# Nanobody substitutions against SYNPCC7002_A1590

The target is the uncharacterized protein SYNPCC7002_A1590 from Picosynechococcus sp.

Target sequence: MAIRFQALEVVALSVPEAPRPIQEYLQDIDCLVGAIADPERTEKIAPDQYQLKMRPIGFLDLYKFQPIVTLKIWCDRHYQVHIKSLDYQLRGLEPFMKGFKLDVTGRLQPIADEQEQWLLEGEADLQVKLELPPPLWFTPKALVKKTGDRLLREILQRIKGQLLDQLVRDYQVWANGTRENSACGDRLETHP

Starting nanobody, numbered sequentially rather than by an antibody scheme: DVQLVESGGGLVQAGGSLRLSCAASGFTFSKYGMYWGRQAPGKGREWVSGINASGSATAYASSVKGRFTISRDNAKNTLYLQMNNLKPEDTALYYCARLIMSPDMLGFYWGQGTQVTVSS

The predicted pose of the binder on its target:
């Protein structure tokens, strides 16, 4: 029996004035990822691909697993940052979670008001499909759905809080610093 | 308050049998699916078996399938686990459980457990 969970979160944050424009910062995806993600849990595996090893999760007091998600992250010619999931695994649950699918999409774009005050506007959509394991077969489907959707929303709300706290601060440091744009990538582990 | 009280554990030789019971109170037993879990020393807790509210559908972990039988008596608010052909690796603390699904929590109500020890 397949069940699907979904959450959507939107964000808007003010961009302070700085010597270098926010559009230039957004084009340096390595800087952006380095500012938001935990460097010990994030690895650059291709020019526009990042592998995130999330903290291990306990589930139902019975299971412990680590989600690992591969994201494609890029900036388009209109300065919109895009995020799309490419691959995923649940380390520790591979044999028990057949039919599991995860889909992440997101965007973040600069918008100026008529007074040239910049905002970053964005959204993220997280969808999870899974086959119910035997321990959940005897649980009402509506309750499982409600619980799963809430858990996904809480994940997105935590990410939103980190974005609001960290991105603007890192932008200001980057905009006032003397380092070349590519230097932000040195914070991330890379594979050739 | 939800209460789950297990009994029927003990020491048994390999190849033997035991029947575990779980007395349930504090909720409408006949409206909930019920579960058995176990925890061996030094290991994490594992799911063993489950049964739907009416008792018409059951499920088993592969390690116990064909040897263990879950059942329930809704008139007595009691869950059972018949364990046959016991092996030393079945040695564990066995727990009766009911799923919790609330706005703040997803997990199980677990009983106190009953010890099953299988000697070689």
């Amino acid at each position: 029996m397949a069940i699907r969970f979904q959450a959507l979160e939107v964000v808007a944050l003010s961009v302070p004035e700085a010597p270098r424009p926010i559009q230039e910062y957004l084009q340096d995806i390595d800087c952006l990822v380095g500012a938001i993600a935990d460097p010990e849990r994030t690895e650059k595996i291709a020019p526009d691909q990042y592998q995130l090893k999330m903290r291990p999760i306990g589930f139902l007091d019975l299971y412990k697993f680590q989600p690992i998600v591969t994201l494609k992250i890029w900036c388009d010619r209109h300065y919109q940052v895009h995020i799309k999931s490419l691959d995923y695994q649940l380390r520790g649950l591979e044999p028990f979670m057949k039919g599991f699918k995860l889909d992440v999409t997101g965007r973040l774009q600069p918008i100026a008001d008529e007074q040239e005050q910049w905002l970053l506007e964005g959204e993220a959509d997280l969808q999870v499909k899974l086959e119910l394991p035997p321990p959940l077969w005897f649980t009402p489907k509506a309750l499982v759905k409600k619980t799963g959707d809430r858990l996904l929303r809480e994940i997105l709300q935590r990410i939103k809080g980190q974005l609001l706290d960290q991105l603007v601060r890192d932008y200001q440091v980057w905009a006032n610093g003397t380092r070349e744009n590519s230097a932000c990538g040195d914070r991330l582990e890379t594979h050739p | 308050d939800v209460q789950l009280v297990e009994s029927g554990g003990g020491l048994v030789q390999a190849g033997g049998s035991l029947r575990l019971s779980c007395a349930a109170s504090g909720f409408t037993f006949s409206k909930y699916g019920m579960y058995w879990g176990r925890q061996a020393p030094g290991k994490g807790r594992e799911w063993v078996s489950g049964i739907n509210a009416s008792g018409s559908a059951t499920a088993y972990a592969s390690s116990v399938k064909g040897r263990f039988t879950i059942s329930r008596d809704n008139a007595k608010n009691t869950l059972y686990l018949q364990m046959n052909n016991l092996k030393p690796e079945d040695t564990a603390l066995y727990y009766c459980a009911r799923l919790i699904m609330s706005p703040d929590m997803l997990g199980f109500y677990w009983g106190q457990g009953t010890q099953v020890t299988v000697s070689s």

All structures and effects on binding here are computed predictions, not measurements.

## The CDR3 loop

Problem: The binder's Met101 rests against target Thr139, Leu143 and Val144. What does p.Met101Phe do?

Solution: It is predicted to be tolerated, and the starting design remains the incumbent, the best so far. Phe101 keeps these partners and adds target Thr147. Losses elsewhere, at target Leu62 and Phe138, may offset the extra packing.

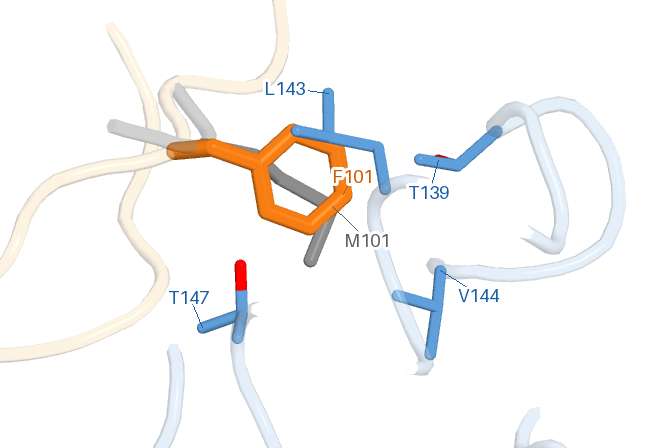
Binder p.Met101Phe beside target Thr139, Leu143, Val144 and Thr147, with the old side chain gray, the new one orange and target residues blue. Dashes in these pictures mark polar contacts in a single prediction; the text goes by what most predictions agree on, which may be fewer bonds.

Problem: Binder Gly107 only grazes target Leu60. How does p.Gly107Ser fare?

Solution: It ties with the incumbent in silico and is not kept. The modelled pose is too uncertain to interpret.

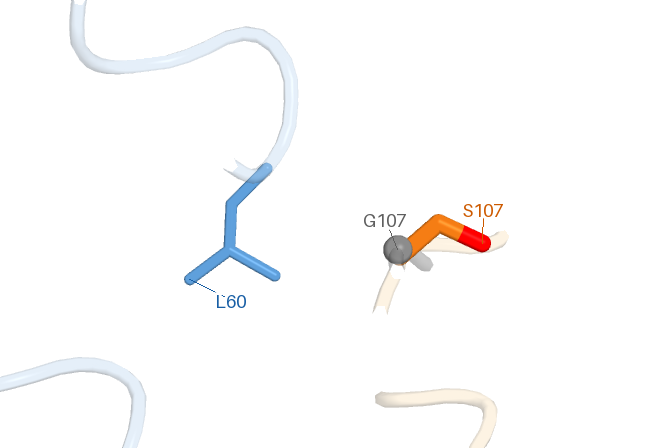
Binder p.Gly107Ser with target Leu60.

Problem: The backbone of binder Pro103 hydrogen-bonds to target Arg150. What follows from p.Pro103Glu?

Solution: The substitution is predicted to be tolerated, leaving the incumbent in place. The backbone bond moves to target Lys146, which also forms a salt bridge with binder Asp104. Lost packing at target Leu62, Leu136 and Thr139 may cancel any benefit.

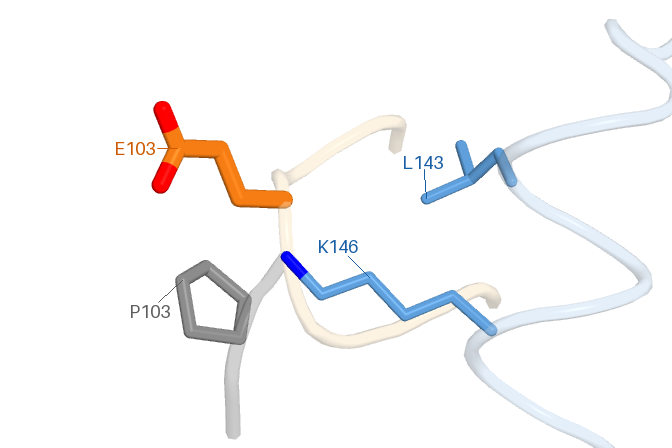
Binder p.Pro103Glu near target Leu143 and Lys146, with the old binder overlaid on the new pose.

## The loops around target Phe138 and Lys146

Problem: In the binder, Ile51 brushes target Phe138, Asn52 packs against it, and Met105 has no consistent partner. What comes of p.Ile51Gly + p.Asn52Val + p.Met105Lys?

Solution: In silico the trio is level with the incumbent, which stays. No reliable pose is available to explain why.

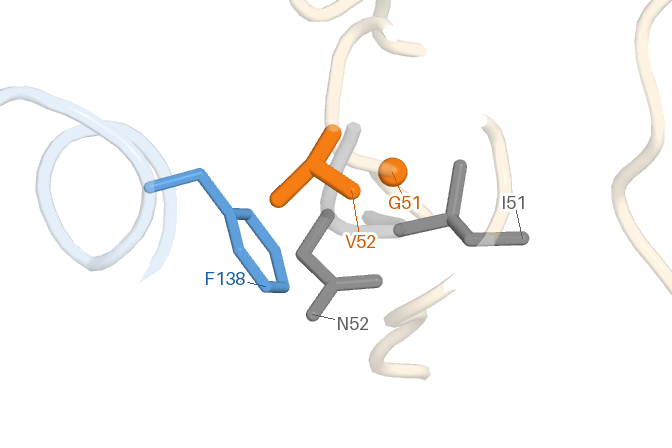
Binder p.Ile51Gly + p.Asn52Val with target Phe138.

Problem: Binder Ile51, in CDR2, lies at the fringe of target Phe138. Does p.Ile51Phe matter?

Solution: It is predicted to be neutral and is set aside. The ring hardly reaches Phe138 either, suggesting that bulk here adds little to the interface.

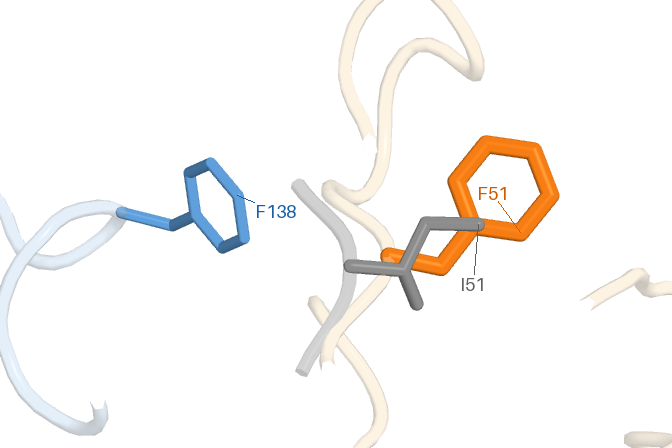
Binder p.Ile51Phe with target Phe138.

Problem: Binder Gly33 (CDR1) and Ala57 (CDR2) skim target Phe138, while binder Pro103 bonds through its backbone to target Arg150. How does p.Gly33Pro + p.Ala57Glu + p.Pro103Glu compare?

Solution: This variant outperforms the incumbent in silico and replaces it. Pro33 and Glu57 both lie against Phe138, and Glu103 packs with target Lys146 and forms a salt bridge to it. Since Glu103 alone was neutral, enclosing the aromatic ring more fully is a plausible reason, but this round cannot credit any single substitution.

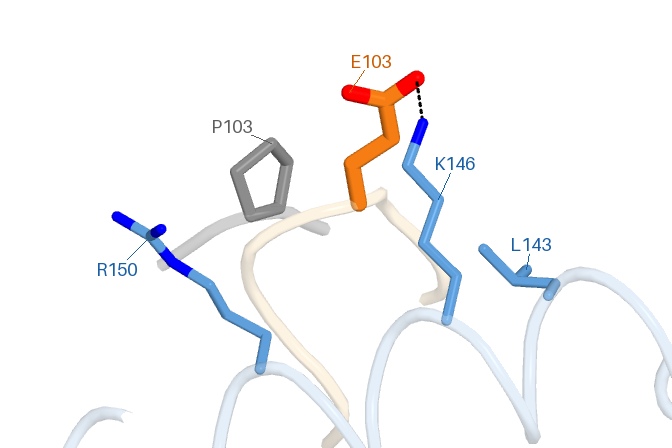
Binder p.Pro103Glu with target Leu143, Lys146 and Arg150.

Problem: Binder Glu103 now pairs with the positive charge of target Lys146. What happens with p.Glu103Ser?

Solution: Serine is predicted to be tolerated, though Glu103 is retained. Ser103 leans on target Arg150, and binder Leu106 gains target Leu151. The salt bridge therefore seems dispensable.

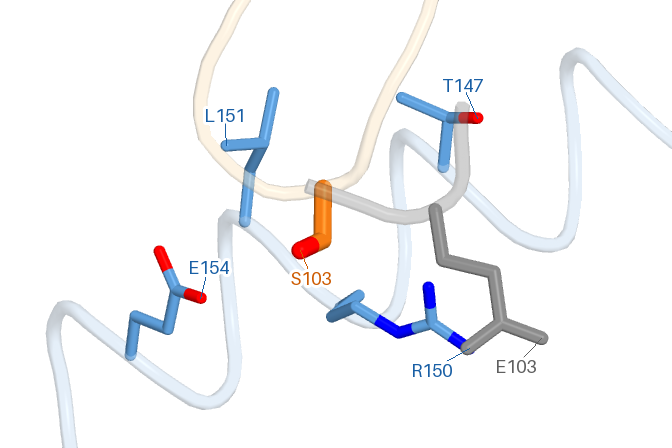
Binder p.Glu103Ser with target Thr147, Arg150, Leu151 and Glu154, the old binder overlaid on the new pose.

Problem: Binder Ile51 still makes only glancing contact with target Phe138. What does p.Ile51Phe do in this incumbent?

Solution: The two designs match in silico, so Ile51 stays. Phe51 again remains peripheral. Elsewhere, binder Met101 gains target Pro140 while binder Trp110 loses target Asp61, perhaps part of an even trade.

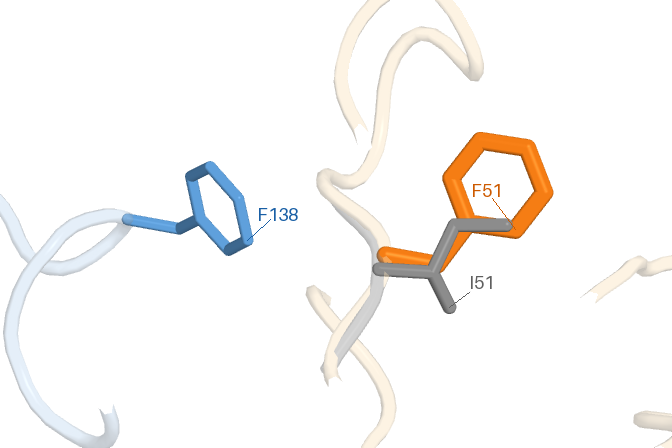
Binder p.Ile51Phe beside target Phe138.

Problem: Binder Glu57 packs against target Phe138, binder Ser102 grazes target Leu143 and Thr147, and binder Glu103 pairs with target Lys146. What is the effect of p.Glu57Gly + p.Ser102Gln + p.Glu103Asp?

Solution: The set is predicted to be tolerated but is not adopted. Gly57 scarcely meets Phe138, Gln102 has no stable partner, and the Asp103 backbone bonds to target Arg150. Binder Asp104 takes over the Lys146 salt bridge, which may compensate for the lost packing.

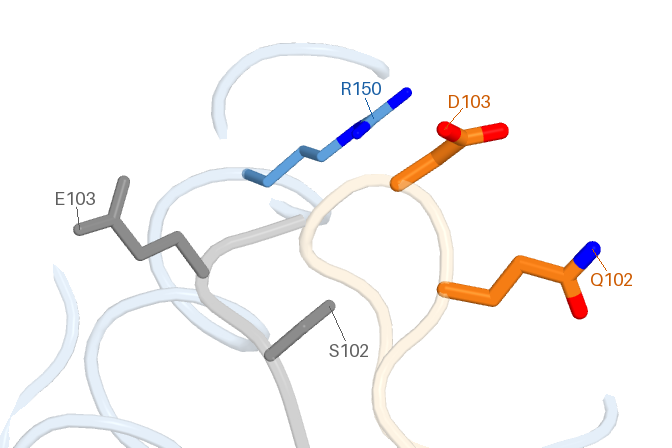
Binder p.Ser102Gln + p.Glu103Asp with target Arg150, the old binder overlaid on the new pose.

## CDR3 along the target helix

Problem: Binder Gly107 sits just within reach of target Leu60. How does p.Gly107Ser fare alongside binder Pro33, Glu57 and Glu103?

Solution: It is predicted to be slightly advantageous and joins the incumbent. Ser107 itself still only brushes Leu60. However, binder Met105 gains target Thr147 and Arg150, and the Glu103 backbone bonds to Arg150, while some packing at target Phe138 and Asp61 is lost. Serine is less flexible than glycine and may steady the loop, although its earlier tie implies that any benefit depends on context.

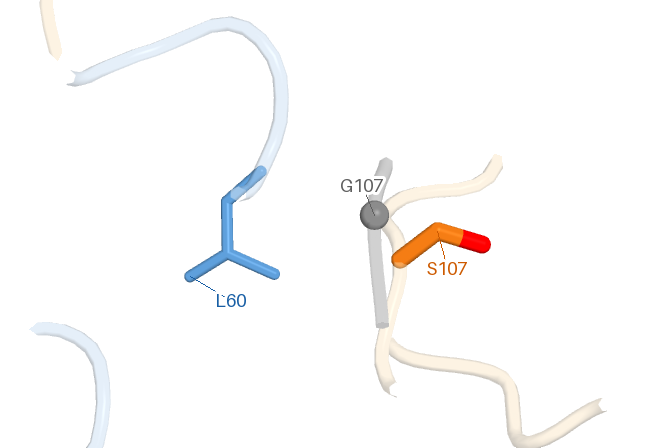
Binder p.Gly107Ser beside target Leu60.

Problem: Binder Glu57 contacts target Phe138, the backbone of binder Glu103 bonds to target Arg150, and binder Met105 lies across target Thr147, Arg150 and Leu151. What results from p.Glu57Gly + p.Glu103Ser + p.Met105Thr?

Solution: The variant underperforms in silico and is dropped. Ser103 keeps the backbone bond, but Gly57 nearly loses Phe138 and Thr105 finds no lasting contact. Binder Leu106 also loses target Val144 and its bond to Thr147. Gly57 and Ser103 appeared in tolerated variants, so suspicion falls on shortening the now engaged Met105, though that change is not isolated.

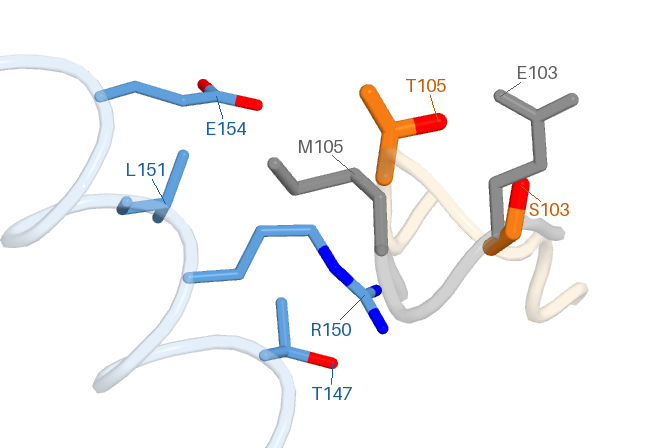
Binder p.Glu103Ser + p.Met105Thr with target Thr147, Arg150, Leu151 and Glu154.

Problem: Binder Met101 now packs only against target Leu143. What does p.Met101Phe do here?

Solution: Phenylalanine is predicted to be advantageous, giving a new incumbent. It spans target Leu143 and Lys146, probably laying its flat face against their hydrocarbon portions. The same substitution was neutral in the starting design, so the intervening changes may position the ring more usefully.

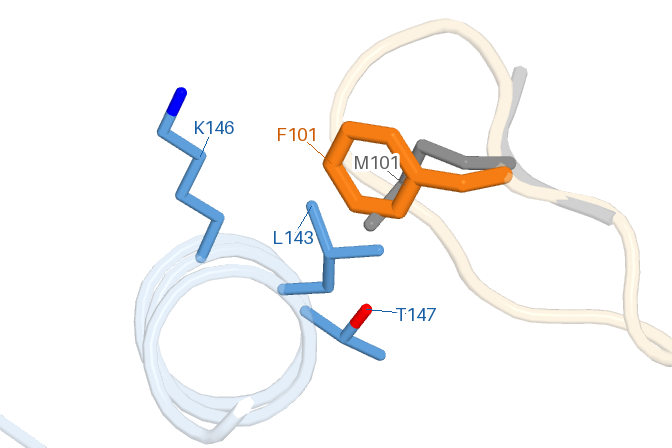
Binder p.Met101Phe with target Leu143, Lys146 and Thr147.

Problem: With binder Phe101 resting on target Leu143 and Lys146, how does p.Phe101His compare?

Solution: Histidine underperforms in silico, and Phe101 stays. His101 holds Leu143 but not Lys146, and binder Met105 loses target Thr147 and Leu151. A smaller, more polar ring likely covers this patch less well.

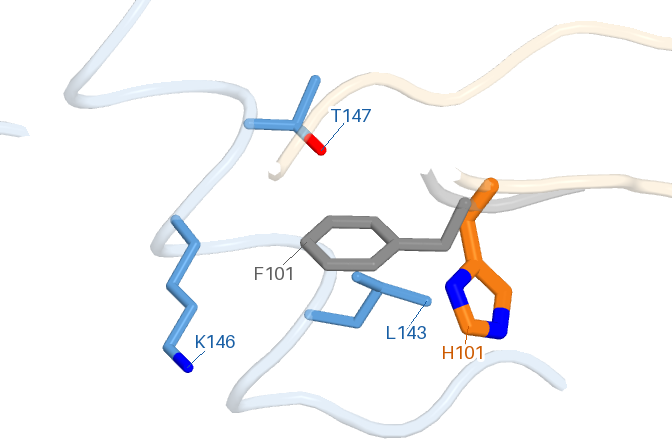
Binder p.Phe101His with target Leu143, Lys146 and Thr147.

Problem: Binder Asp104 packs against target Lys146 and Arg150 and shares a backbone-to-backbone hydrogen bond with target Thr147. What follows from p.Asp104Met?

Solution: The substitution is predicted to be damaging and is rejected. Met104 retains only the Lys146 contact. A short, negative side chain probably suits these two positive neighbors better than a long, uncharged one.

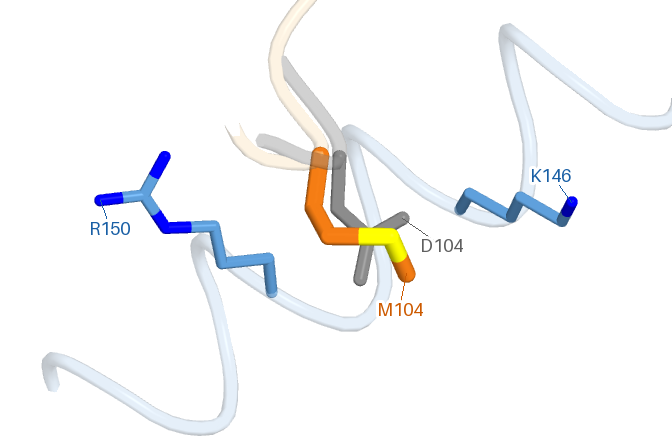
Binder p.Asp104Met with target Lys146 and Arg150.

## The whole interface

The best design carries p.Gly33Pro + p.Ala57Glu + p.Met101Phe + p.Pro103Glu + p.Gly107Ser. It far outperforms the start in silico, and its interface is predicted with moderate confidence.

Final sequence: DVQLVESGGGLVQAGGSLRLSCAASGFTFSKYPMYWGRQAPGKGREWVSGINASGSETAYASSVKGRFTISRDNAKNTLYLQMNNLKPEDTALYYCARLIFSEDMLSFYWGQGTQVTVSS

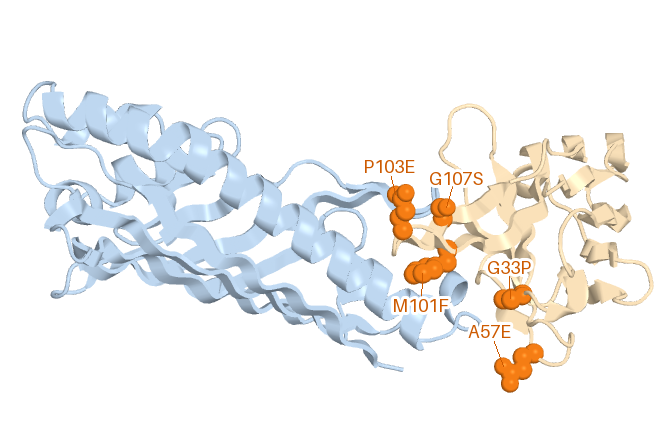
The final complex, with the target pale blue, the binder pale orange and side chains that differ from the start as orange spheres.

The predictions favor a binder that covers three patches. Around target Pro134 to Phe138, they favor close packing: binder Pro33, Asn52, Glu57 and Ala59 surround Phe138, while the aromatic Tyr35 and Trp47 of the binder meet target Pro135. At target Leu60 and Leu62, aromatic binder residues supply the cover, with Phe108 reaching both and Trp47 and Trp110 reaching Leu62. These aromatics were never varied, so their roles rest on modelled contacts alone.

Along the target helix from Leu143 to Leu151, the predictions favor a binder with a nonpolar ring at 101, a short acid at 104, and hydrophobic Met105 and Leu106. Binder Ser107 helps slightly in this setting, position 103 accepts several side chains, and extra bulk at 51 brings no predicted gain. The changes they disfavor are histidine at 101, methionine at 104, and trimming positions 57, 103 and 105 together.